# A nanobody at the surface of PqqD

The target is coenzyme PQQ synthesis protein D (PqqD) from Actinomycetes: MPVRPVPGVKVTVSQNGRLQLFSTLTEKRFECNGVGTAIWIALRQHDGKTGAAATMLADLWRTDPDNTLADIEMWVDELTDAGLLHTES

The starting binder is a 120-residue nanobody: QLQLQESGPGLVKPSETLSLTCTVSGGSISSIIYYWGWIRQPPGKGLEWIGHIDFPGDTIYNPSLENRVTISVDTSKNQFSLKLSSVTAADTAVYYCAREFDLSDRISHRGQGTLVTVSS

Backbone model:
Amino acid sequence: MPVRPVPGVKVTVSQNGRLQLFSTLTEKRFECNGVGTAIWIALRQHDGKTGAAATMLADLWRTDPDNTLADIEMWVDELTDAGLLHTES
Amino acid sequence: QLQLQESGPGLVKPSETLSLTCTVSGGSISSIIYYWGWIRQPPGKGLEWIGHIDFPGDTIYNPSLENRVTISVDTSKNQFSLKLSSVTAADTAVYYCAREFDLSDRISHRGQGTLVTVSS
Repeated sequence: MPVRPVPGVKVTVSQNGRLQLFSTLTEKRFECNGVGTAIWIALRQHDGKTGAAATMLADLWRTDPDNTLADIEMWVDELTDAGLLHTES
Repeated sequence: QLQLQESGPGLVKPSETLSLTCTVSGGSISSIIYYWGWIRQPPGKGLEWIGHIDFPGDTIYNPSLENRVTISVDTSKNQFSLKLSSVTAADTAVYYCAREFDLSDRISHRGQGTLVTVSS
């Protein structure tokens, strides 16, 4: 199931290239680190498909694909709990 | 369940090196999405961030301490460590290891803390 930004989340790019996320629904502001920024971008590039994003990032970072997928799923869970992402049904 | 446990000597002499180890259980120190860091709280004062190390192995230290601080990782033991050289009485504090996540809160999990006293 694809993972998407929650409606009303605004994304800006800071000068260091990191994403800043703002939820207009919760009024919370979040800043991604370099890894989180890459995950967000990979999800957008791959239509919210976590498996595809994980495969691309594991190859790019030369990390174990299964561990990378598990970490990305955990990252998605954190952002889902924070009201920034949701899974489309 | 993720747990962080500090270990090391509780008493350090002035001018020597403070050395602490954090053992991570219930999670992998090789995780790409977290930082592994150290914070301290001197008696009667607020928390002071010491520094952290991330997945690529890059370290960032508090500028006020950076000349004296080394943070390192031992992935085979699922541990990370702090060395603070040339200590003085001002370095007496409760030291905490922490897992940091950048989004909503810098610290996602923290150890229970260990008191280190710098005394002759």

The site on the target combines a helical surface, including Val35, Trp61, Asp71, Met74, Trp75, Glu78 and Leu79, with strand residues Arg18, Phe30 and Glu31 and a loop through Cys32 and Asn33. Numbering is sequential along each chain and follows no antibody scheme.

All structures and binding changes here come from computational prediction, and none is measured. Each candidate is made from, and compared with, the best design so far, called the incumbent.

## CDR1 and the target's helices

The binder's Ser31 hydrogen bonds to target Asp71. Does editing serine 31 to asparagine gain or lose affinity?

It loses predicted affinity, and the starting design stays. The candidate cannot be placed reliably on the target, so it is only a guess that the longer side chain fits poorly beside Asp71.

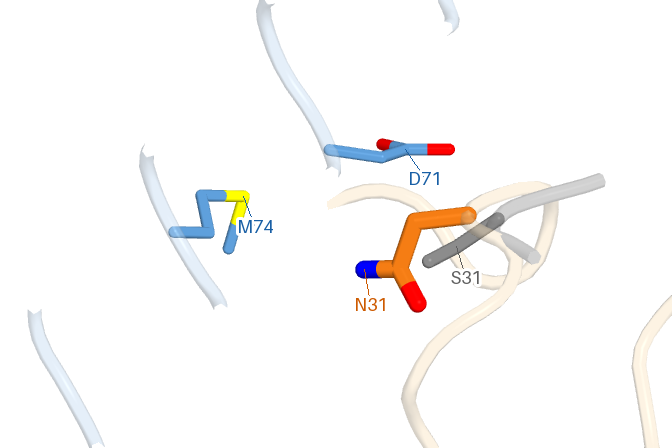
Serine 31 to asparagine near target Asp71 and Met74, with the old side chain in gray, the new one in orange and target residues in blue. The close-ups each come from a single predicted structure, whose polar contacts are dashed; the discussion ignores those that don't recur across predictions.

Next to Ser31, the binder's Ile32 rests against target Val35, Trp61 and Asp71, and its backbone hydrogen bonds to that aspartate. Is serine 31 to threonine, together with isoleucine 32 to leucine, a gain or a loss?

A predicted gain, and both edits carry forward. Both hydrogen bonds to target Asp71 survive, while Leu32 confines its packing to target Trp61. Binder Tyr34 now meets target Glu78 and binder Leu103 meets target Leu84, though binder Phe55 leaves target Thr63. The binder may settle a little differently, but neither edit can be credited alone.

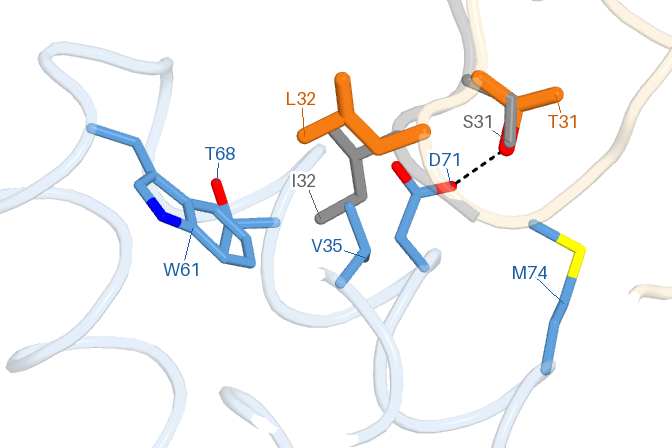
Serine 31 to threonine and isoleucine 32 to leucine, near target Val35, Trp61 and Asp71.

## CDR3 alongside CDR1

The binder's Asp102 lies against target Asn33 and hydrogen bonds to its backbone. How does aspartate 102 to tryptophan look for binding?

Poor: modelled binding deteriorates sharply, and the incumbent stands. No dependable arrangement of the complex emerges. A bulky indole probably cannot replace a small carboxylate that accepts a hydrogen bond from the target's main chain.

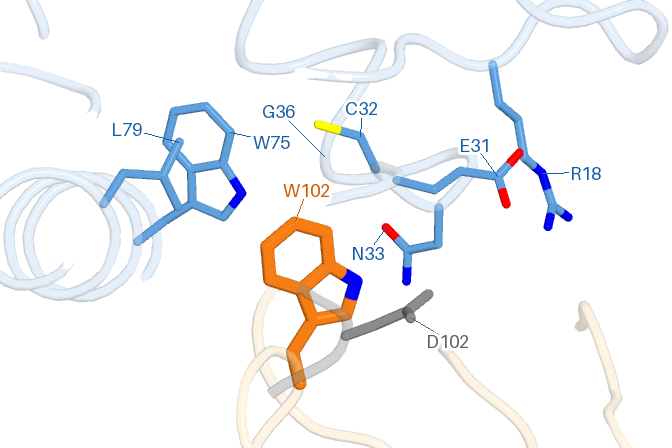
Aspartate 102 to tryptophan, near target Cys32, Asn33, Gly36 and Trp75.

The binder's Phe101 sits against target Trp75, Glu78 and Leu79. With phenylalanine 101 to isoleucine, is binding tightened or loosened?

Greatly loosened, by the prediction, so Phe101 stays. The candidate's position on the target is uncertain. Since isoleucine is also hydrophobic, the reach and flat face of the ring seem to matter on this helix.

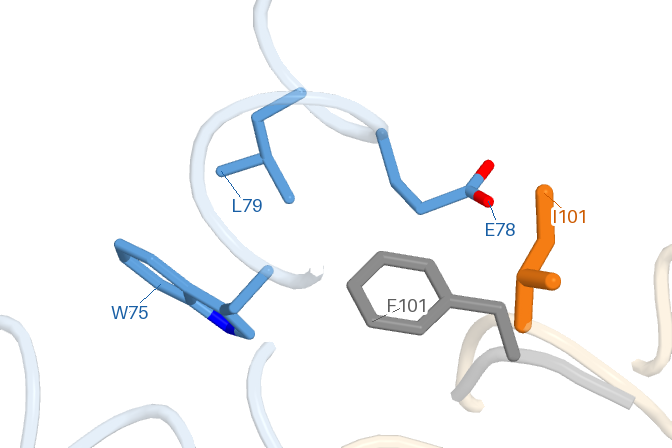
Phenylalanine 101 to isoleucine, near target Trp75, Glu78 and Leu79.

The binder's Leu32 touches target Trp61 and bonds through its backbone to Asp71. In CDR3, Arg106 forms a salt bridge with target Glu78 and contacts Ala82. Does leucine 32 to serine, with arginine 106 to tyrosine, reduce affinity?

Yes, computed affinity falls steeply, and neither edit is kept. There is no trustworthy structure to inspect. The pair removes both a hydrophobic side chain and a charge pairing, and either loss, or both, could be responsible.

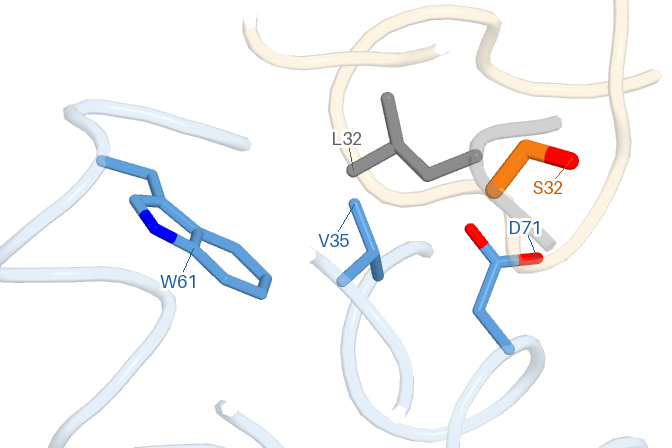
Leucine 32 to serine, near target Val35, Trp61 and Asp71.

## CDR2 and the target's strand edge

In the binder's CDR2, Pro56 makes no consistent contact with the target. Does proline 56 to phenylalanine gain or lose affinity?

It gains predicted affinity and becomes the incumbent. Phe56 reaches target Val35 and Trp61, probably covering hydrophobic surface that proline leaves open. Binder Leu32 adds packing with target Thr68 and Asp71, and binder Tyr35 bonds to the backbone of target Gly34. The gain comes even though binder Thr31 loses its hydrogen bond to target Asp71 and binder Tyr34 parts from target Glu78, which suggests that those contacts are dispensable.

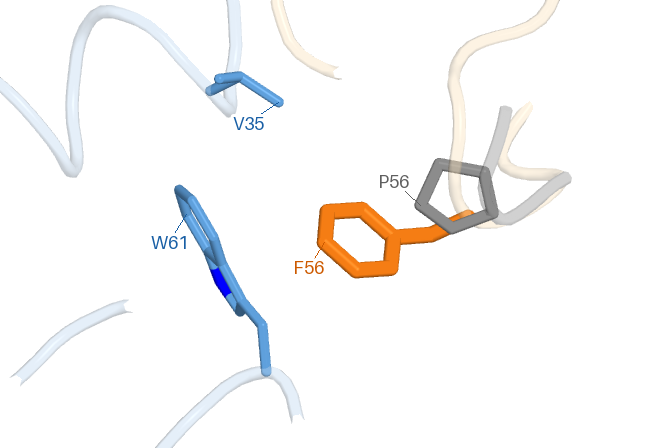
Proline 56 to phenylalanine near target Val35 and Trp61, with the old binder laid onto the new pose.

The binder's Ser104 lies against target Glu31, hydrogen bonding to that residue's backbone through both its own backbone and its hydroxyl. Is serine 104 to aspartate a gain or a loss?

A large gain in the model, and the edit carries forward. Asp104 keeps both kinds of hydrogen bond and now leans on target Phe30. Binder Asp105 gains a hydrogen bond to target Asn33, while binder Tyr35 loses its bond to target Gly34. The carboxylate may hold the strand edge more firmly than a hydroxyl, though these modest changes do not fully explain the size of the gain.

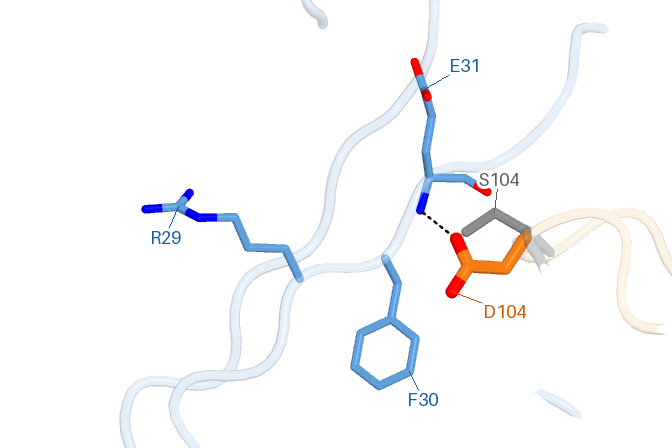
Serine 104 to aspartate, near target Arg29, Phe30 and Glu31.

## Facing target Trp61 and Phe30

The binder's Leu32 now nestles among target Trp61, Thr68 and Asp71, with its backbone still bonded to the aspartate. How does leucine 32 to tryptophan look for binding?

Poor, with predicted binding much weaker, so Leu32 remains. The model finds no convincing way to dock this candidate. A space that accepts isoleucine or leucine is probably too tight for a double ring.

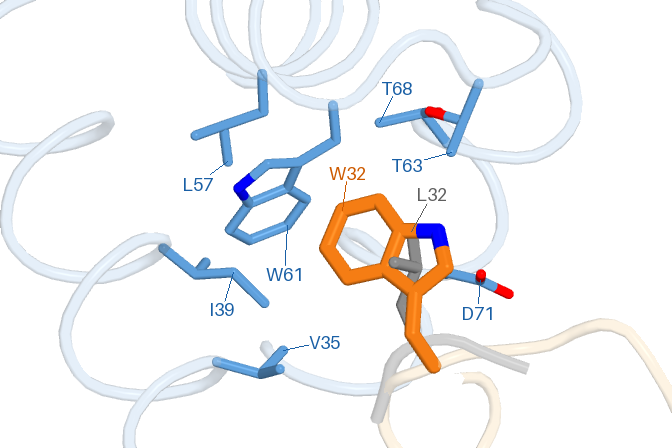
Leucine 32 to tryptophan, near target Val35, Trp61, Thr68 and Asp71.

The binder's Leu103 occupies a hydrophobic patch formed by target Phe30, Leu79 and Leu84. With leucine 103 to phenylalanine, is binding tightened or loosened?

Loosened a great deal, as computed, and the incumbent holds. Phe103 touches the same target residues, but binder Asp104 loses its side-chain bond to the backbone of target Glu31. Binder Tyr35 also loses its packing and hydrogen bond with target Val35. The larger ring may prop the surfaces apart at its neighbours' expense.

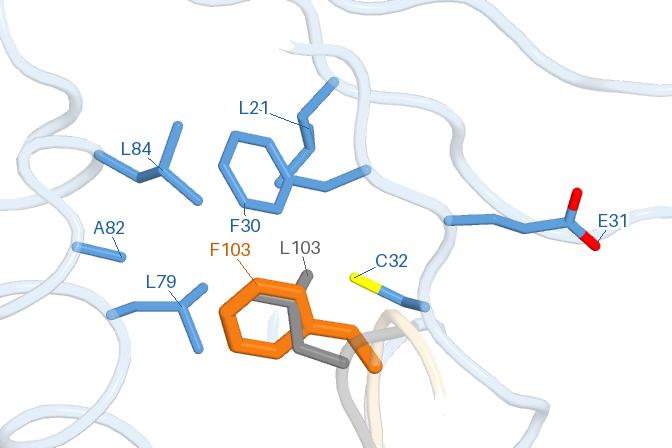
Leucine 103 to phenylalanine, near target Phe30, Leu79 and Leu84.

The binder's Asp104 contacts target Phe30 and holds the backbone of Glu31 by both main chain and side chain. Does aspartate 104 to tyrosine reduce affinity?

Yes, expected affinity drops heavily, and Asp104 is retained. Tyrosine still touches target Phe30, but the bonds to Glu31 vanish. Binder Tyr35 lets go of target Val35, and the backbone of binder Asp102 loses a bond to target Asn33, although binder Tyr34 gains one to target Glu78. The strand edge seems to suit a short polar side chain that lets the backbones approach.

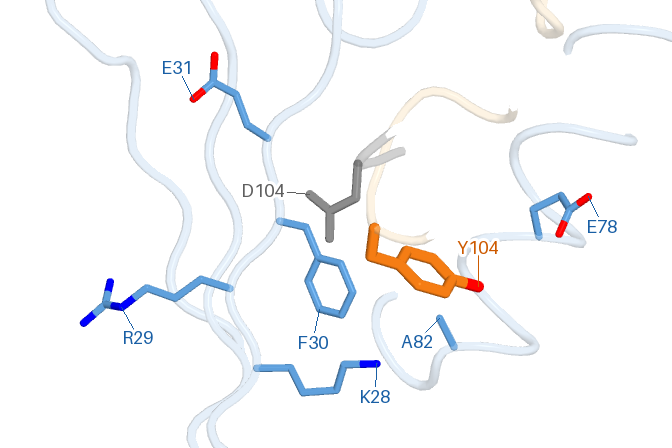
Aspartate 104 to tyrosine, near target Arg29, Phe30 and Glu31.

## Around target Met74 and Trp75

The binder's Ile33 lies across target Asp71, Met74 and Trp75. Does isoleucine 33 to leucine gain or lose affinity?

Neither: predicted affinity is about the same, and the incumbent keeps Ile33. Leucine meets the same target residues, as might be expected of a similarly sized hydrophobe. Binder His52 gains a hydrogen bond to target Asn33. Against that, binder Leu32 loses target Thr68 and its backbone bond to Asp71, and binder Phe101 loses target Leu79.

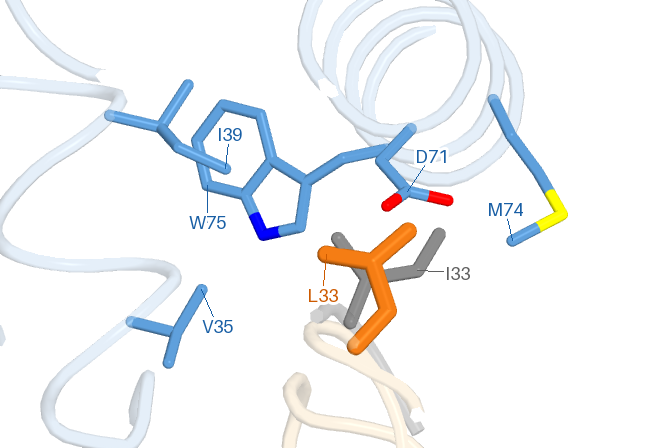
Isoleucine 33 to leucine, near target Asp71, Met74 and Trp75.

The binder's Tyr34 shares target Met74 with its neighbour Ile33. Is isoleucine 33 to methionine, combined with tyrosine 34 to valine, a gain or a loss?

A large predicted loss, and both edits are dropped. The modelled complex is too uncertain to read contacts from. A more flexible chain at binder position 33 or the missing ring at 34 could undermine packing on the helix, but their effects cannot be separated.

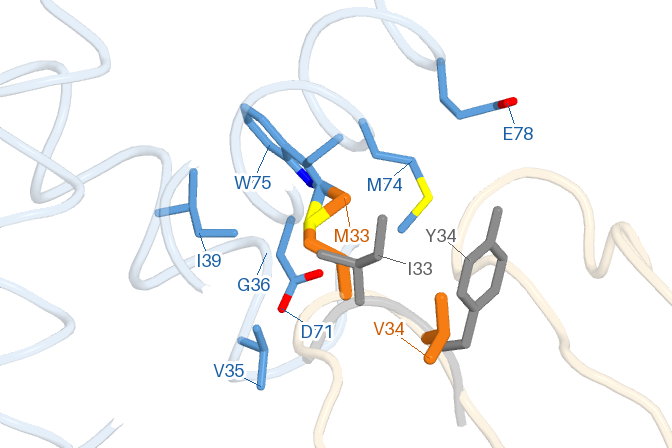
Isoleucine 33 to methionine and tyrosine 34 to valine, near target Asp71, Met74, Trp75 and Glu78.

The binder's Phe101 still covers target Trp75, Glu78 and Leu79. How does phenylalanine 101 to arginine look for binding?

Poor: computed binding worsens greatly, and Phe101 stays. Arginine forms a salt bridge with target Glu78 but gives up the ring's packing. Binder Tyr34 also engages that glutamate, binder Tyr35 shifts from target Val35 to Asn33, and binder Asp102 loses its backbone pairing with that asparagine. An ion pair apparently cannot repay the loss of aromatic packing, a reading that also fits the isoleucine result.

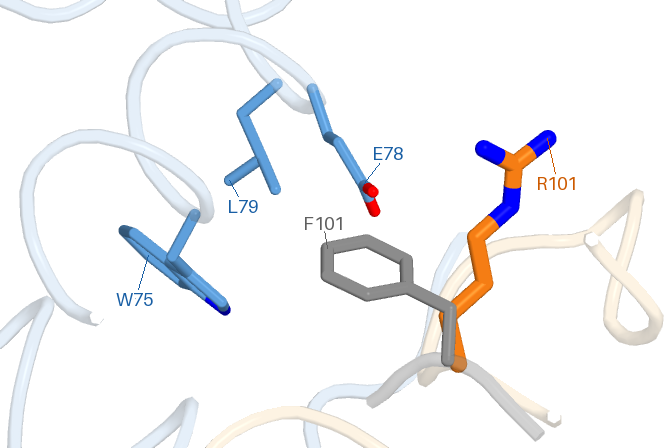
Phenylalanine 101 to arginine, near target Trp75, Glu78 and Leu79.

The binder's Asp102 is by now tucked against target Cys32, Asn33 and Trp75. Its carboxylate hydrogen bonds to that tryptophan and to the backbone of target Asn33 and Gly36, while its own backbone also bonds to Asn33. With aspartate 102 to lysine, is binding tightened or loosened?

Severely loosened, the model predicts, and the edit is discarded. No reliable binding geometry remains. The target offers hydrogen bond donors here, and the side chain of lysine, like that of tryptophan, is probably both too large and unable to accept from them.

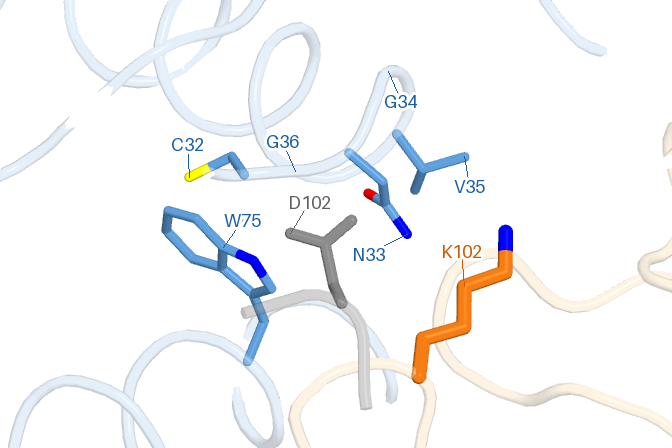
Aspartate 102 to lysine, near target Cys32, Asn33, Gly36 and Trp75.

## Target Arg18 and the helical face

The binder's Ile60, in CDR2, only grazes target Arg18 and Asn33. Does isoleucine 60 to aspartate reduce affinity?

No, predicted affinity increases, and this candidate becomes the incumbent. Asp60 forms a salt bridge with target Arg18, and other contacts are unchanged. The likely benefit is that a little-used hydrophobic side chain gives way to a complementary charge.

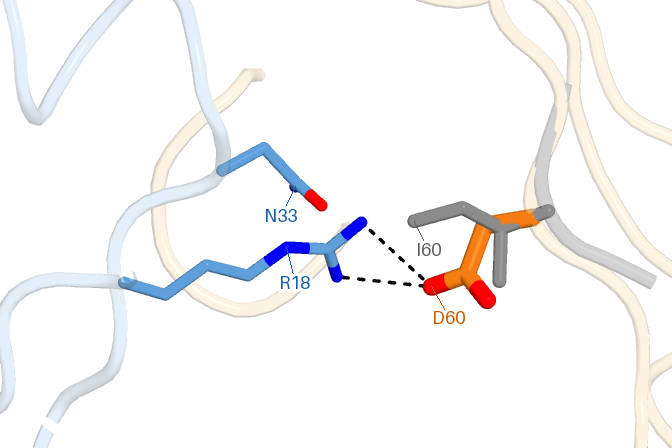
Isoleucine 60 to aspartate, near target Arg18 and Asn33.

Back in CDR1, the binder's Ile33 continues to press on target Asp71, Met74 and Trp75. Does isoleucine 33 to glutamine gain or lose affinity?

It loses a great deal of modelled affinity, so Ile33 is kept. The candidate has no well-defined placement on the target. Since leucine is tolerated here, the likely problem is a polar amide set against the target's methionine and tryptophan.

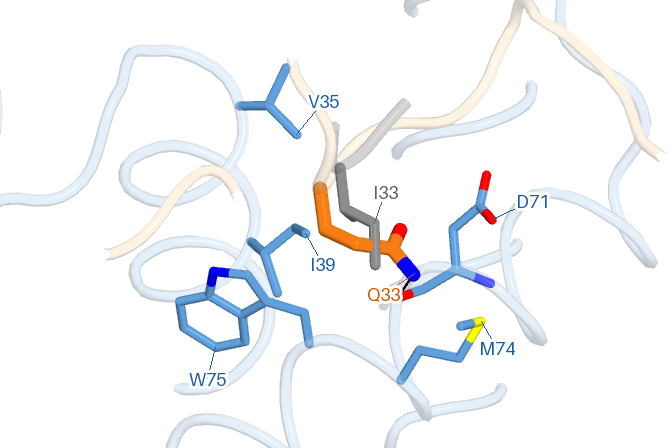
Isoleucine 33 to glutamine, near target Asp71, Met74 and Trp75.

## The whole interface

The best design of the series is: QLQLQESGPGLVKPSETLSLTCTVSGGSISTLIYYWGWIRQPPGKGLEWIGHIDFFGDTDYNPSLENRVTISVDTSKNQFSLKLSSVTAADTAVYYCAREFDLDDRISHRGQGTLVTVSS

It carries serine 31 to threonine, isoleucine 32 to leucine, proline 56 to phenylalanine, isoleucine 60 to aspartate and serine 104 to aspartate. Its predicted binding is far better than that of the start, and its interface is modelled with confidence.

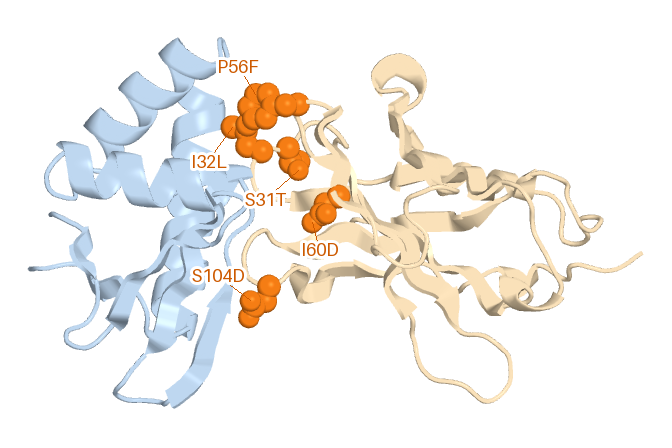
The final complex, with the target in pale blue, the binder in pale orange and the side chains that differ from the start as orange spheres.

## What this target wants from a binder

The predictions favor closely fitted hydrophobic side chains on the target's helices. These are binder Leu32 and Phe56 at target Trp61, isoleucine or leucine at binder position 33 over target Met74 and Trp75, and the ring of binder Phe101 on target Trp75 and Leu79. Binder Leu103 suits the adjoining patch around target Phe30.

They also favor aspartates in specific places: binder Asp102 at the backbone of target Asn33 and Gly36, binder Asp104 at the backbone of target Glu31, and binder Asp60 opposite target Arg18. Binder Tyr35, Phe55, Asp105 and Arg106 add contacts, though no candidate tests them individually.

The predictions argue against bulkier rings at binder positions 32, 102, 103 and 104, a positive charge at 102, an amide at 31 or 33, and giving up the aromatic ring at 101, even in exchange for a salt bridge.